# Substitutions in a minibinder against a YebF family protein

The target is a YebF family protein from Enterobacterales.

Target sequence: MKIRKKLTFVIVFVLATYYIGNEIQAFVEGTGPSCDTLTYEQAMETISKDYLEYRMPRWDRDSEKLGTRSPVLSFDKENTQLSDVYFVPFKAEGTRGVISYFAIYDCKRGVVEYSVE

Starting minibinder sequence: DEEDYYRNLQNSSLRMLVFPYLYVFKQNGGSLDSPKGKFIFEAIEKKRKEMGMSPEELLIYAAEALKGVPGAEAFLEALADKLEEAAAAQ

A model of the two together, with the target as the first chain:
């Protein structure tokens, strides 16, 4: 059986289990708000706070590359995706350089993951 | 910085591979075969095998992670093709 035919099954299976799975997901995913109850502005404020107040003080590498502990953050709204998480491309711009990032903000768990783009 | 990019891919969670792969797919005209796309696919396959996941289980995971995301179906079809190609090469 080809993987392509299995993709059709995967889509139908996901749609069929979508309703049932919502209650199980609340059990395992945490007690914070669903991402879809937050505005884009609220989500970006949380990412900004997490990056500037928690990540930057703990990661000297970023401040060394950027030349500041207070970079300007710019978020790519057009390429932001909302599912059970916010996926957000953004840039941190300092006096010496720019770092391009992906953030995954898991609203229910209240955590932000980062990866360099 | 290529070194940081490679290190980040090796240490990334599965969702932090899937979402950037979709991003790269969209930035490259609906193609998974850009230079960045090739690195992300290698990282996904390494992670999938480390976790003991079949290609079908990976597709289910990606479909769930991307539920409600516009353009996810075209991406998942392309990912399925890549996984089939990789399986045939093994």
């Amino acid at each position: 059986m080809k993987i392509r035919k299995k993709l059709t099954f995967v889509i139908v299976f996901v749609l069929a289990t979508y309703y049932i799975g919502n209650e199980i997901q609340a059990f395992v995913e945490g007690t914070g708000p669903s991402c879809d109850t937050l505005t884009y502005e609220q989500a970006m404020e949380t990412i900004s706070k997490d990056y500037l107040e928690y990540r930057m003080p703990r990661w000297d590498r970023d401040s060394e590359k950027l030349g500041t502990r207070s970079p300007v953050l710019s978020f790519d709204k057009e390429n932001t995706q909302l599912s059970d998480v916010y996926f957000v491309p953004f840039k941190a711009e300092g006096t010496r350089g720019v770092i391009s990032y992906f953030a995954i903000y898991d609203c229910k768990r209240g955590v932000v993951e980062y990866s360099v783009e | 910085d290529e070194e940081d990019y490679y290190r980040n891919l090796q240490n990334s969670s599965l969702r932090m591979l899937v979402f950037p792969y979709l991003y790269v797919f969209k930035q490259n005209g609906g193609s998974l075969d850009s230079p960045k796309g090739k690195f992300i696919f290698e990282a996904i396959e390494k992670k999938r095998k480390e976790m003991g996941m079949s290609p079908e289980e990976l597709l289910i995971y990606a479909a769930e992670a991307l539920k409600g995301v516009p353009g996810a179906e075209a991406f998942l079809e392309a990912l399925a093709d890549k996984l089939e190609e990789a399986a045939a090469a093994q």

All structures and binding effects described here are computational predictions, not measurements.

## Helix 5 and the face of helix 2

In step 1, the binder substitution Glu84Ala appears neutral for predicted binding. Neither side chain makes a lasting contact with the target from this helix 5 position. Elsewhere, binder Asn8 stops packing against target Val116 and binder Tyr23 loses its hydrogen bond to target Glu117, at no evident cost. The starting sequence remains the working design, the best so far and the basis for the next substitution.

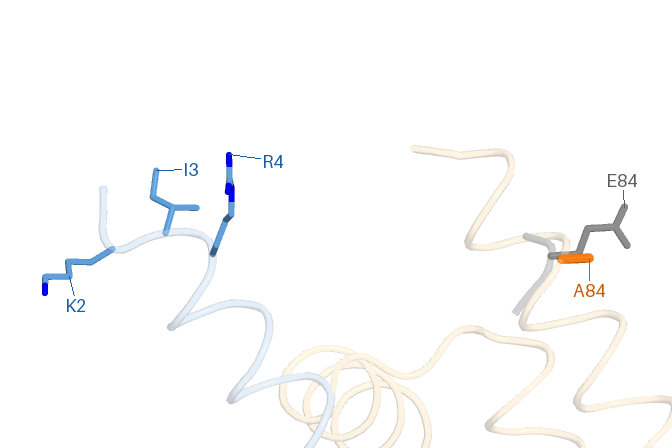
Glu84Ala is shown with target Lys2, Ile3 and Arg4, with the old side chain in gray, the new one in orange and target residues in blue. Dashes in these pictures mark polar contacts in a single prediction; the description keeps to bonds found in a majority of the models.

Following Pro20Phe in step 2, the complex is predicted to be more stable. The proline, in helix 2, rests against target Phe87 and Phe102, whereas phenylalanine meets Phe102 and Glu117. Binder Ser12 also gains a hydrogen bond to target Ser115, while binder Asp4 loses its salt bridge to target Lys65, and binder Asn8 and Arg15 lose packing against target Val116 and Asp106, respectively. The gain may reflect the longer reach of the side chain, the backbone NH restored to the helix, or both. Pro20Phe enters the working design.

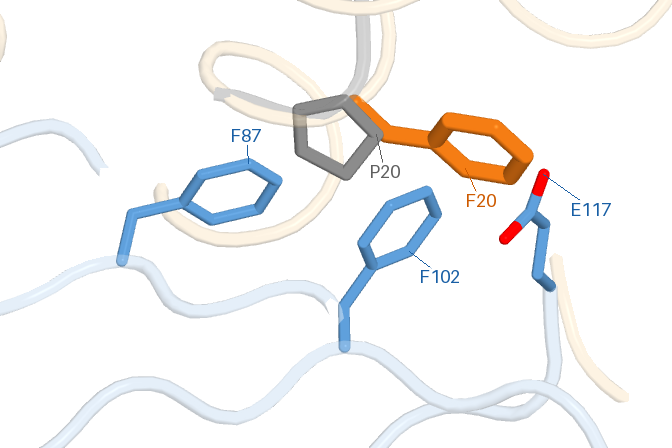
Pro20Phe is shown with target Phe87, Phe102 and Glu117.

In step 3, the binder with Tyr23Phe is expected to bind about as avidly as the working design. Without its hydroxyl, this helix 2 ring still lies against target Asn79, Phe87, Pro89 and Phe102, giving up only Glu117. The ring therefore seems to supply the useful contact with this largely nonpolar patch. Tyr23 is retained.

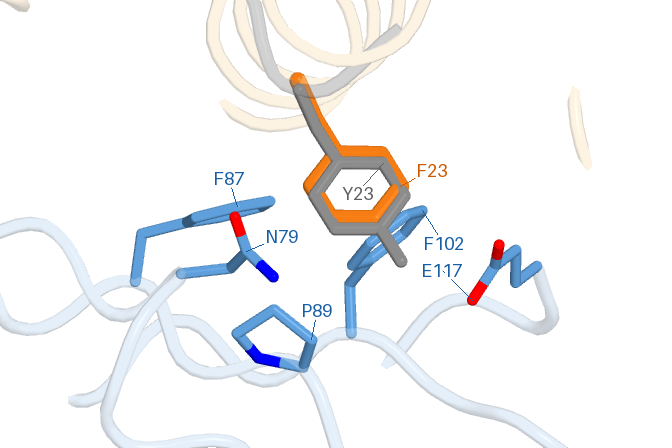
Tyr23Phe is shown with target Asn79, Phe87, Pro89, Phe102 and Glu117.

## Helix 4 and the target's N-terminal region

Computationally, the binder carrying Glu64Gln in step 4 binds comparably to the working design. The glutamate in helix 4 has no consistent partner, and the glutamine only grazes target Tyr19 and Glu23. Removing the charge probably matters little at so loosely engaged a position, and the substitution is not adopted.

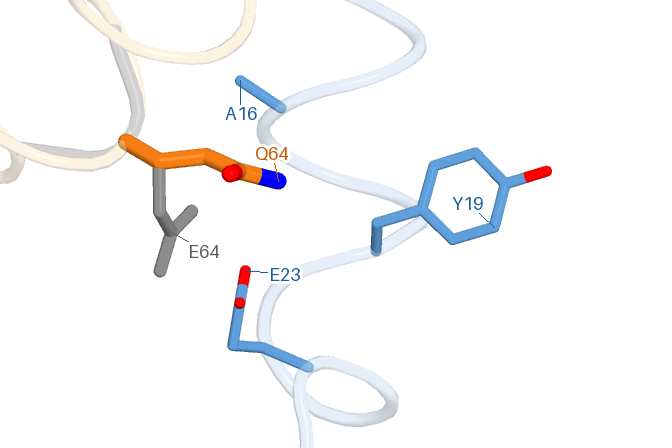
Glu64Gln is shown with target Ala16, Tyr19 and Glu23, with the previous binder superimposed on the new pose.

## Helix 2 and the target's strands

Following Tyr23His in step 5, the binder is predicted to bind about as tightly as the working design. The smaller, more polar ring preserves packing with target Asn79, Phe87, Pro89 and Phe102, but not Glu117. Near target Arg61, both the salt bridge from binder Asp4 and the close approach of like-charged binder Arg7 disappear, changes that may offset each other. Position 23 appears to accept several flat rings, and tyrosine stays.

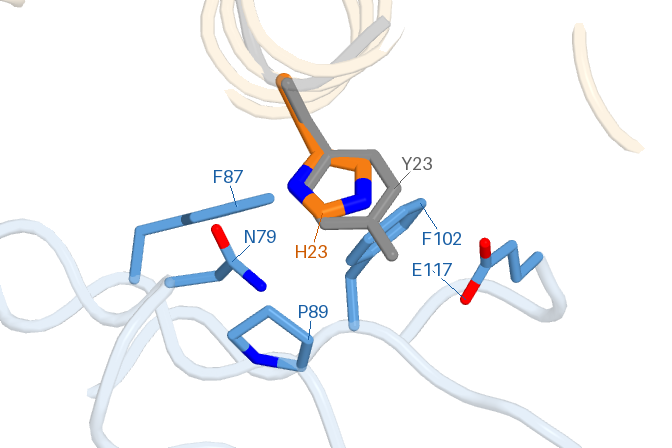
Tyr23His is drawn alongside target Asn79, Phe87, Pro89, Phe102 and Glu117.

In step 6, Phe19Tyr appears to compromise predicted binding. Binder Phe19 sits against target Gln81, Val85, Phe87 and Ile104. Tyrosine adds a hydrogen bond to target Ser83 and keeps Val85 and Phe87, but no longer packs against Gln81 or Ile104. Accommodating the hydroxyl plausibly displaces the ring, sacrificing more in packing than the hydrogen bond returns. The working design keeps Phe19.

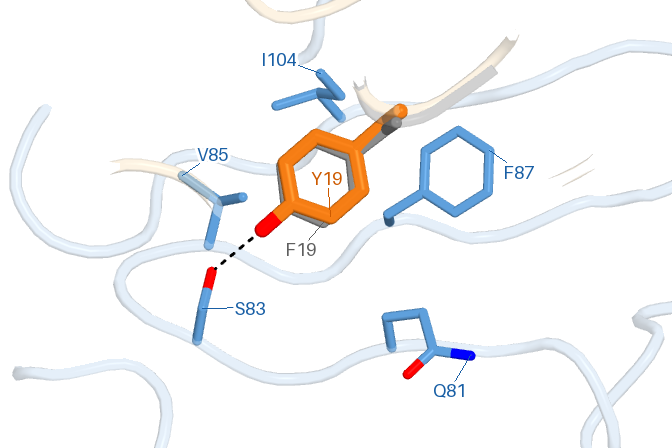
Phe19Tyr is shown with target Gln81, Ser83, Val85, Phe87 and Ile104.

Following Phe20Arg in step 7, the modelled complex is more stable. Phenylalanine contacts target Phe102 and Glu117. Arginine instead lies against target Phe87 and Phe102 and forms hydrogen bonds to Ser115 and the backbone of Val116. It likely suits the site because its long side chain can cover aromatic surface while the guanidinium group donates to nearby oxygens.

Neighboring changes may contribute: binder Asn8 regains packing with target Val116 and binder Met16 reaches target Ala103, although the salt bridge from binder Asp4 to target Arg61 is lost. The working design now carries Arg20.

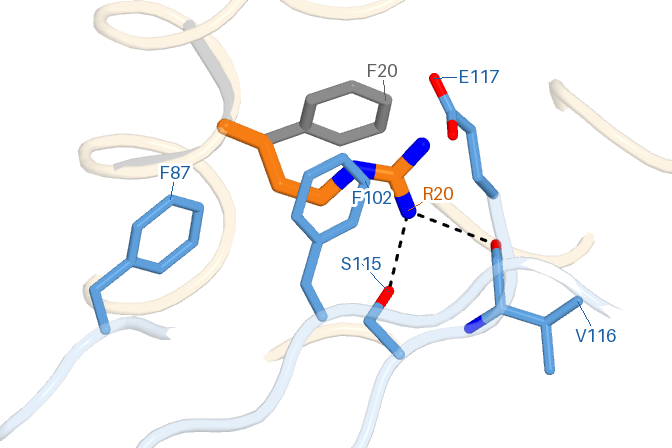
Phe20Arg is shown with target Phe87, Phe102, Ser115, Val116 and Glu117, with the previous binder superimposed on the new pose.

## Helix 5 near target Leu7

In step 8, the binder with Glu77Lys is expected to bind about as avidly as the working design. The glutamate leans on target Leu7, whereas lysine only brushes target Ile11, and binder Asp81 loses its salt bridge to target Arg4. Tolerance of both the charge reversal and these losses suggests that this part of helix 5 contributes little. Glu77 stays.

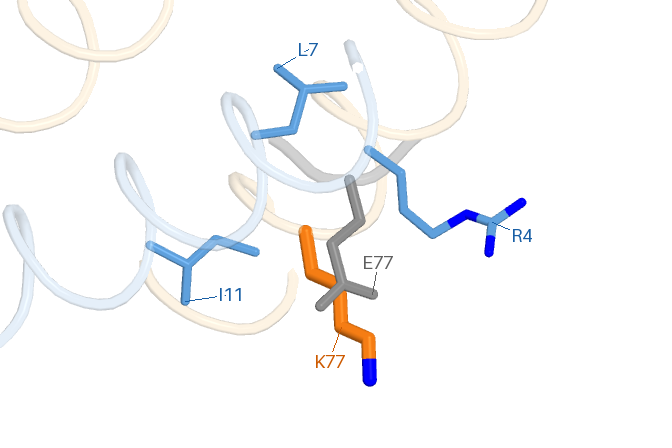
Glu77Lys is shown with target Arg4, Leu7 and Ile11.

## Helices 1 and 2 along the strands and adjoining loop

Computationally, the binder carrying Phe19Arg in step 9 binds comparably to the working design. Arginine preserves the packing against target Val85, Phe87 and Ile104, and a hydrogen bond from its backbone replaces the packing against target Gln81. It adds a hydrogen bond to target Ser83 and a salt bridge to target Asp84. Binder Arg15 also gains a salt bridge to target Glu113, and binder Met16 and Leu22 come to rest against target Phe87 and Gln81, respectively.

The added contacts bring no clear predicted benefit, perhaps because charged groups must shed water to form them. Since tyrosine also bonds to target Ser83 but fares worse, keeping contact with target Ile104 may be part of what distinguishes arginine. Phe19 is retained.

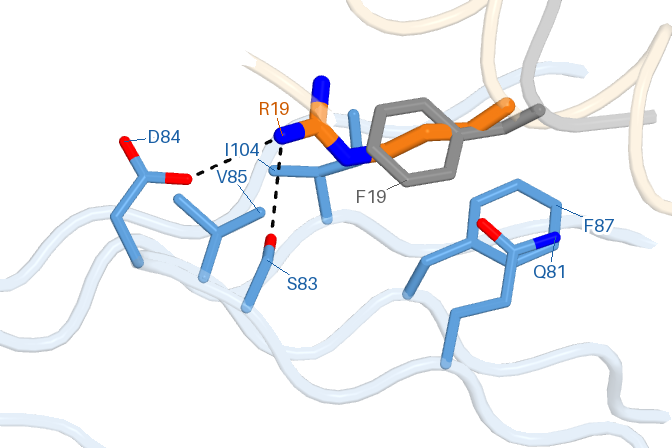
Phe19Arg is shown with target Gln81, Ser83, Asp84, Val85, Phe87 and Ile104.

Following Asn8Phe in step 10, the binder is predicted to bind less tightly. Asn8, in helix 1, both packs against target Val116 and forms a hydrogen bond to its backbone. Phenylalanine keeps the packing but has no polar group for the bond. Binder Arg20 also loses contact with target Phe87, and binder Lys36 loses its salt bridge to target Glu117. The bulky ring may thus both remove a polar anchor and disturb its neighbors. Asn8 stays.

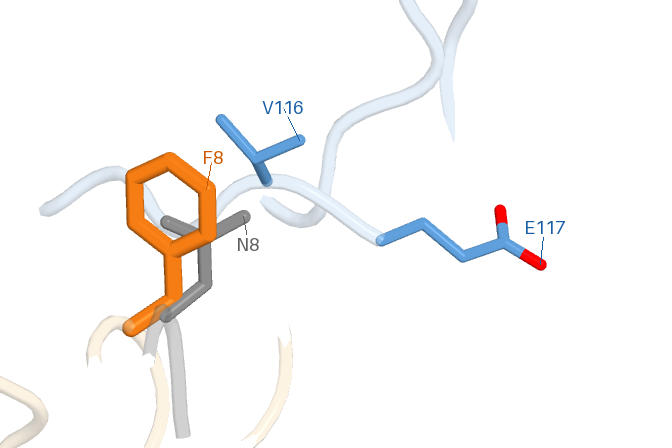
Asn8Phe is shown with target Val116 and Glu117.

## Helices 4 and 5 and the connecting loop

In step 11, Glu77Asp appears neutral in the predictions. Aspartate keeps the charge on a shorter side chain, giving up the packing against target Leu7 for a marginal contact with target Lys6. As with lysine at this position, the Leu7 contact seems dispensable. The working design is unchanged.

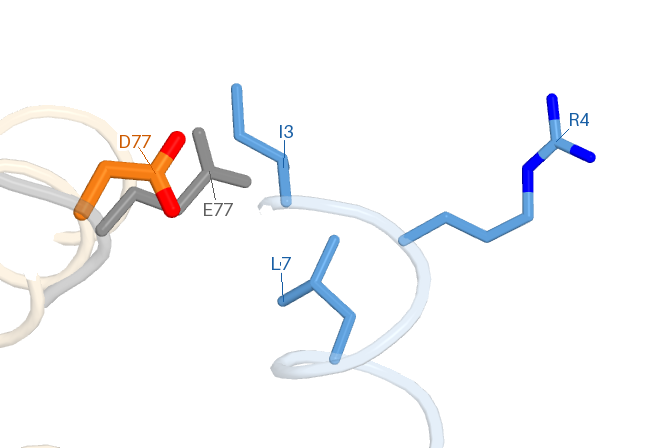
Glu77Asp is shown with target Ile3, Arg4 and Leu7.

Following Lys67Trp in step 12, the complex is computed to be about equally stable. This lysine, in the binder loop after helix 4, only skims target Tyr18, Leu82, Ser83 and Asp84. Tryptophan is similarly loose against Tyr18, Leu82 and Ser83. A large aromatic group presumably offers little unless it becomes buried, and Lys67 is kept.

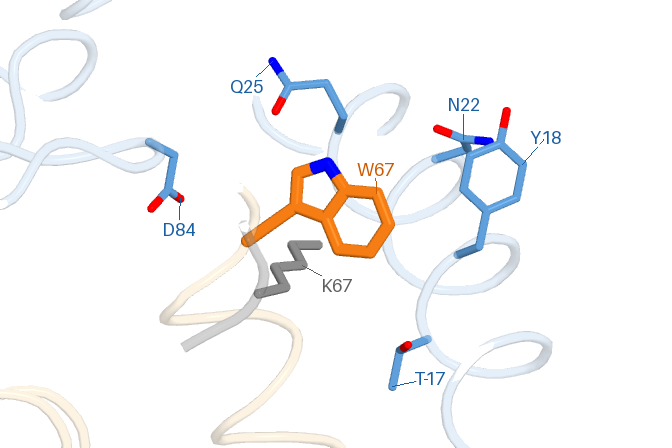
Lys67Trp is shown with target Thr17, Tyr18, Asn22, Gln25 and Asp84.

In step 13, the binder with Asp81Ser is expected to bind about as avidly as the working design. The salt bridge from helix 5 to target Arg4 becomes a hydrogen bond to the same residue. Serine may compensate, although the tolerated loss of this bridge in step 8 suggests that it is worth little to begin with. Asp81 remains.

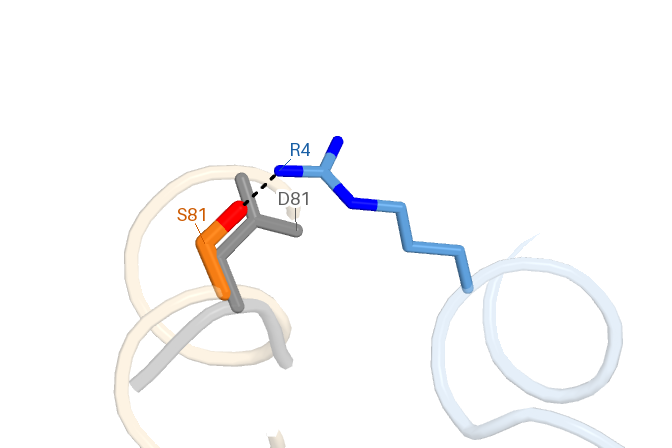
Asp81Ser is shown with target Arg4.

Computationally, the binder carrying Glu64Arg in step 14 performs comparably to the working design. The glutamate in helix 4 now lies just within reach of target Val14, and the longer arginine packs against it without a clear predicted gain. Together with Glu64Gln, this suggests that position 64 has little preference for charge. The substitution is not carried forward.

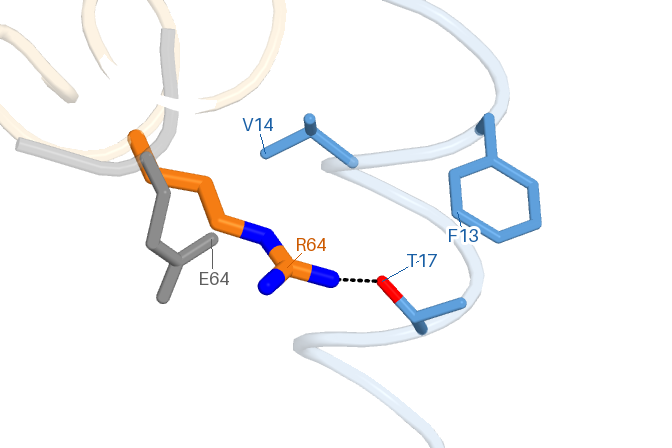
Glu64Arg is shown with target Phe13, Val14 and Thr17.

Following Glu84Ala in step 15, this time on the Arg20 background, the binder is predicted to bind about as tightly as the working design. Here binder Glu84 rests against target Ile3. Alanine removes that contact, and the salt bridge from binder Asp81 to target Arg4 also goes. Both interactions appear expendable, but the working design keeps Glu84.

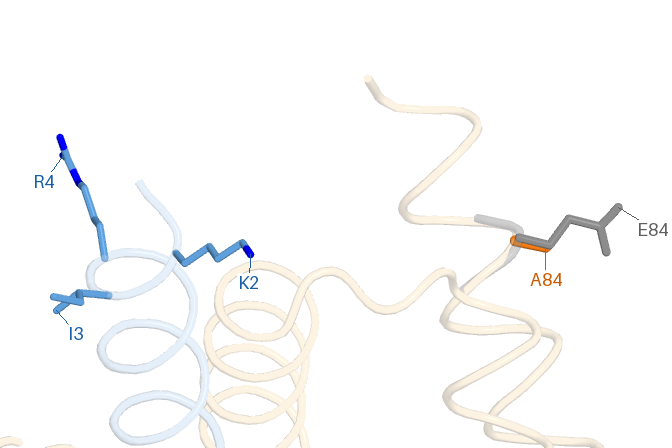
Glu84Ala is drawn alongside target Lys2, Ile3 and Arg4.

In step 16, Leu83Phe appears to leave predicted binding much the same. The leucine in helix 5 makes only glancing contact with target Ile3, and phenylalanine finds no persistent partner. The added nonpolar bulk apparently goes unused at the interface, and Leu83 stays.

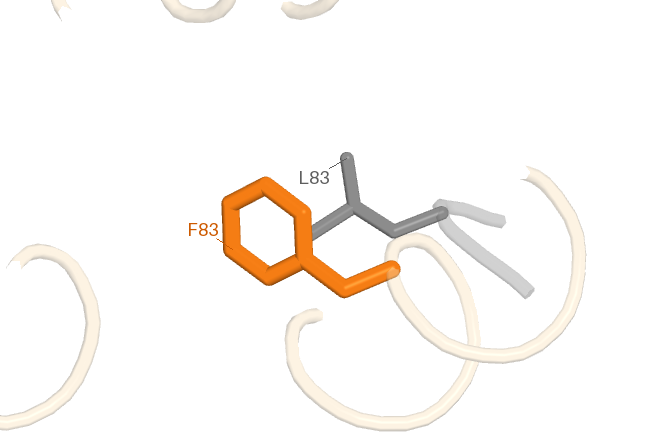
Leu83Phe is shown with no target residue near enough to be drawn.

Following Ala65Gly in step 17, the modelled complex is about equally stable. This helix 4 position bonds to target Ser83 through its own backbone, which glycine does as well. Binder Arg15 exchanges its salt bridge with target Asp106 for one with target Asp84, and binder Asp81 loses its bridge to target Arg4. The methyl group seems unnecessary for the contact, but removing it gives no evident advantage, and Ala65 is retained.

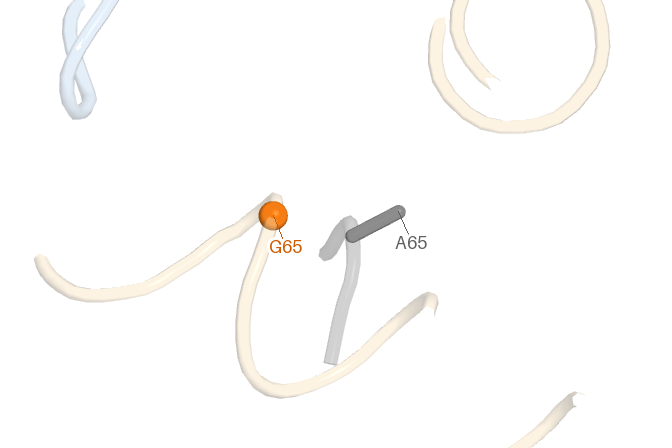
Ala65Gly is shown without target residues, as none lies close enough to be drawn.

## The complete interface

The best design differs from the start only by Pro20Arg, reached by way of phenylalanine. It is predicted to bind far better than the starting design, and its interface is modelled with confidence.

Final minibinder sequence: DEEDYYRNLQNSSLRMLVFRYLYVFKQNGGSLDSPKGKFIFEAIEKKRKEMGMSPEELLIYAAEALKGVPGAEAFLEALADKLEEAAAAQ

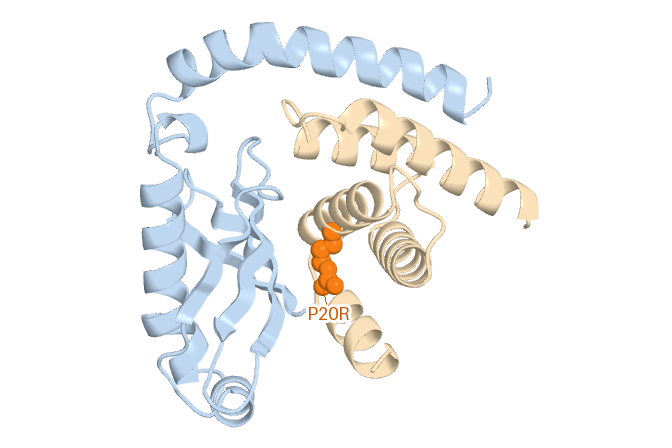
The final complex is shown with the target in pale blue, the binder in pale orange and the Pro20Arg side chain as orange spheres.

The predictions favor a binder that lays helix 2 across the nonpolar strand surface formed by target Val85, Phe87, Pro89, Phe102 and Ile104, with hydrogen bonds along its border. At binder position 20, arginine is preferred to phenylalanine and both to proline, plausibly because arginine combines packing with bonds to target Ser115 and Val116. Position 19 accepts phenylalanine or arginine, each of which reaches target Ile104, and position 23 accepts tyrosine, phenylalanine or histidine. At position 8, the small, polar asparagine that bonds to the target backbone is favored over a bulky ring.

Other binder residues support the modelled interface but are not varied, so their importance is inferred. Met16 packs across the target strands, Arg15 pairs with target Asp106, and Ser12, Ser13 and Gln27 form hydrogen bonds to target Ser115, Glu113 and Asn79, respectively.

The predictions disfavor proline at binder position 20, tyrosine at 19 and phenylalanine at 8, and are largely indifferent to the changes of charge and size tried in helices 4 and 5 and their connecting loop. Overall, they favor side chains that preserve packing on the target's strands while satisfying the polar groups around target Ser115 and Val116.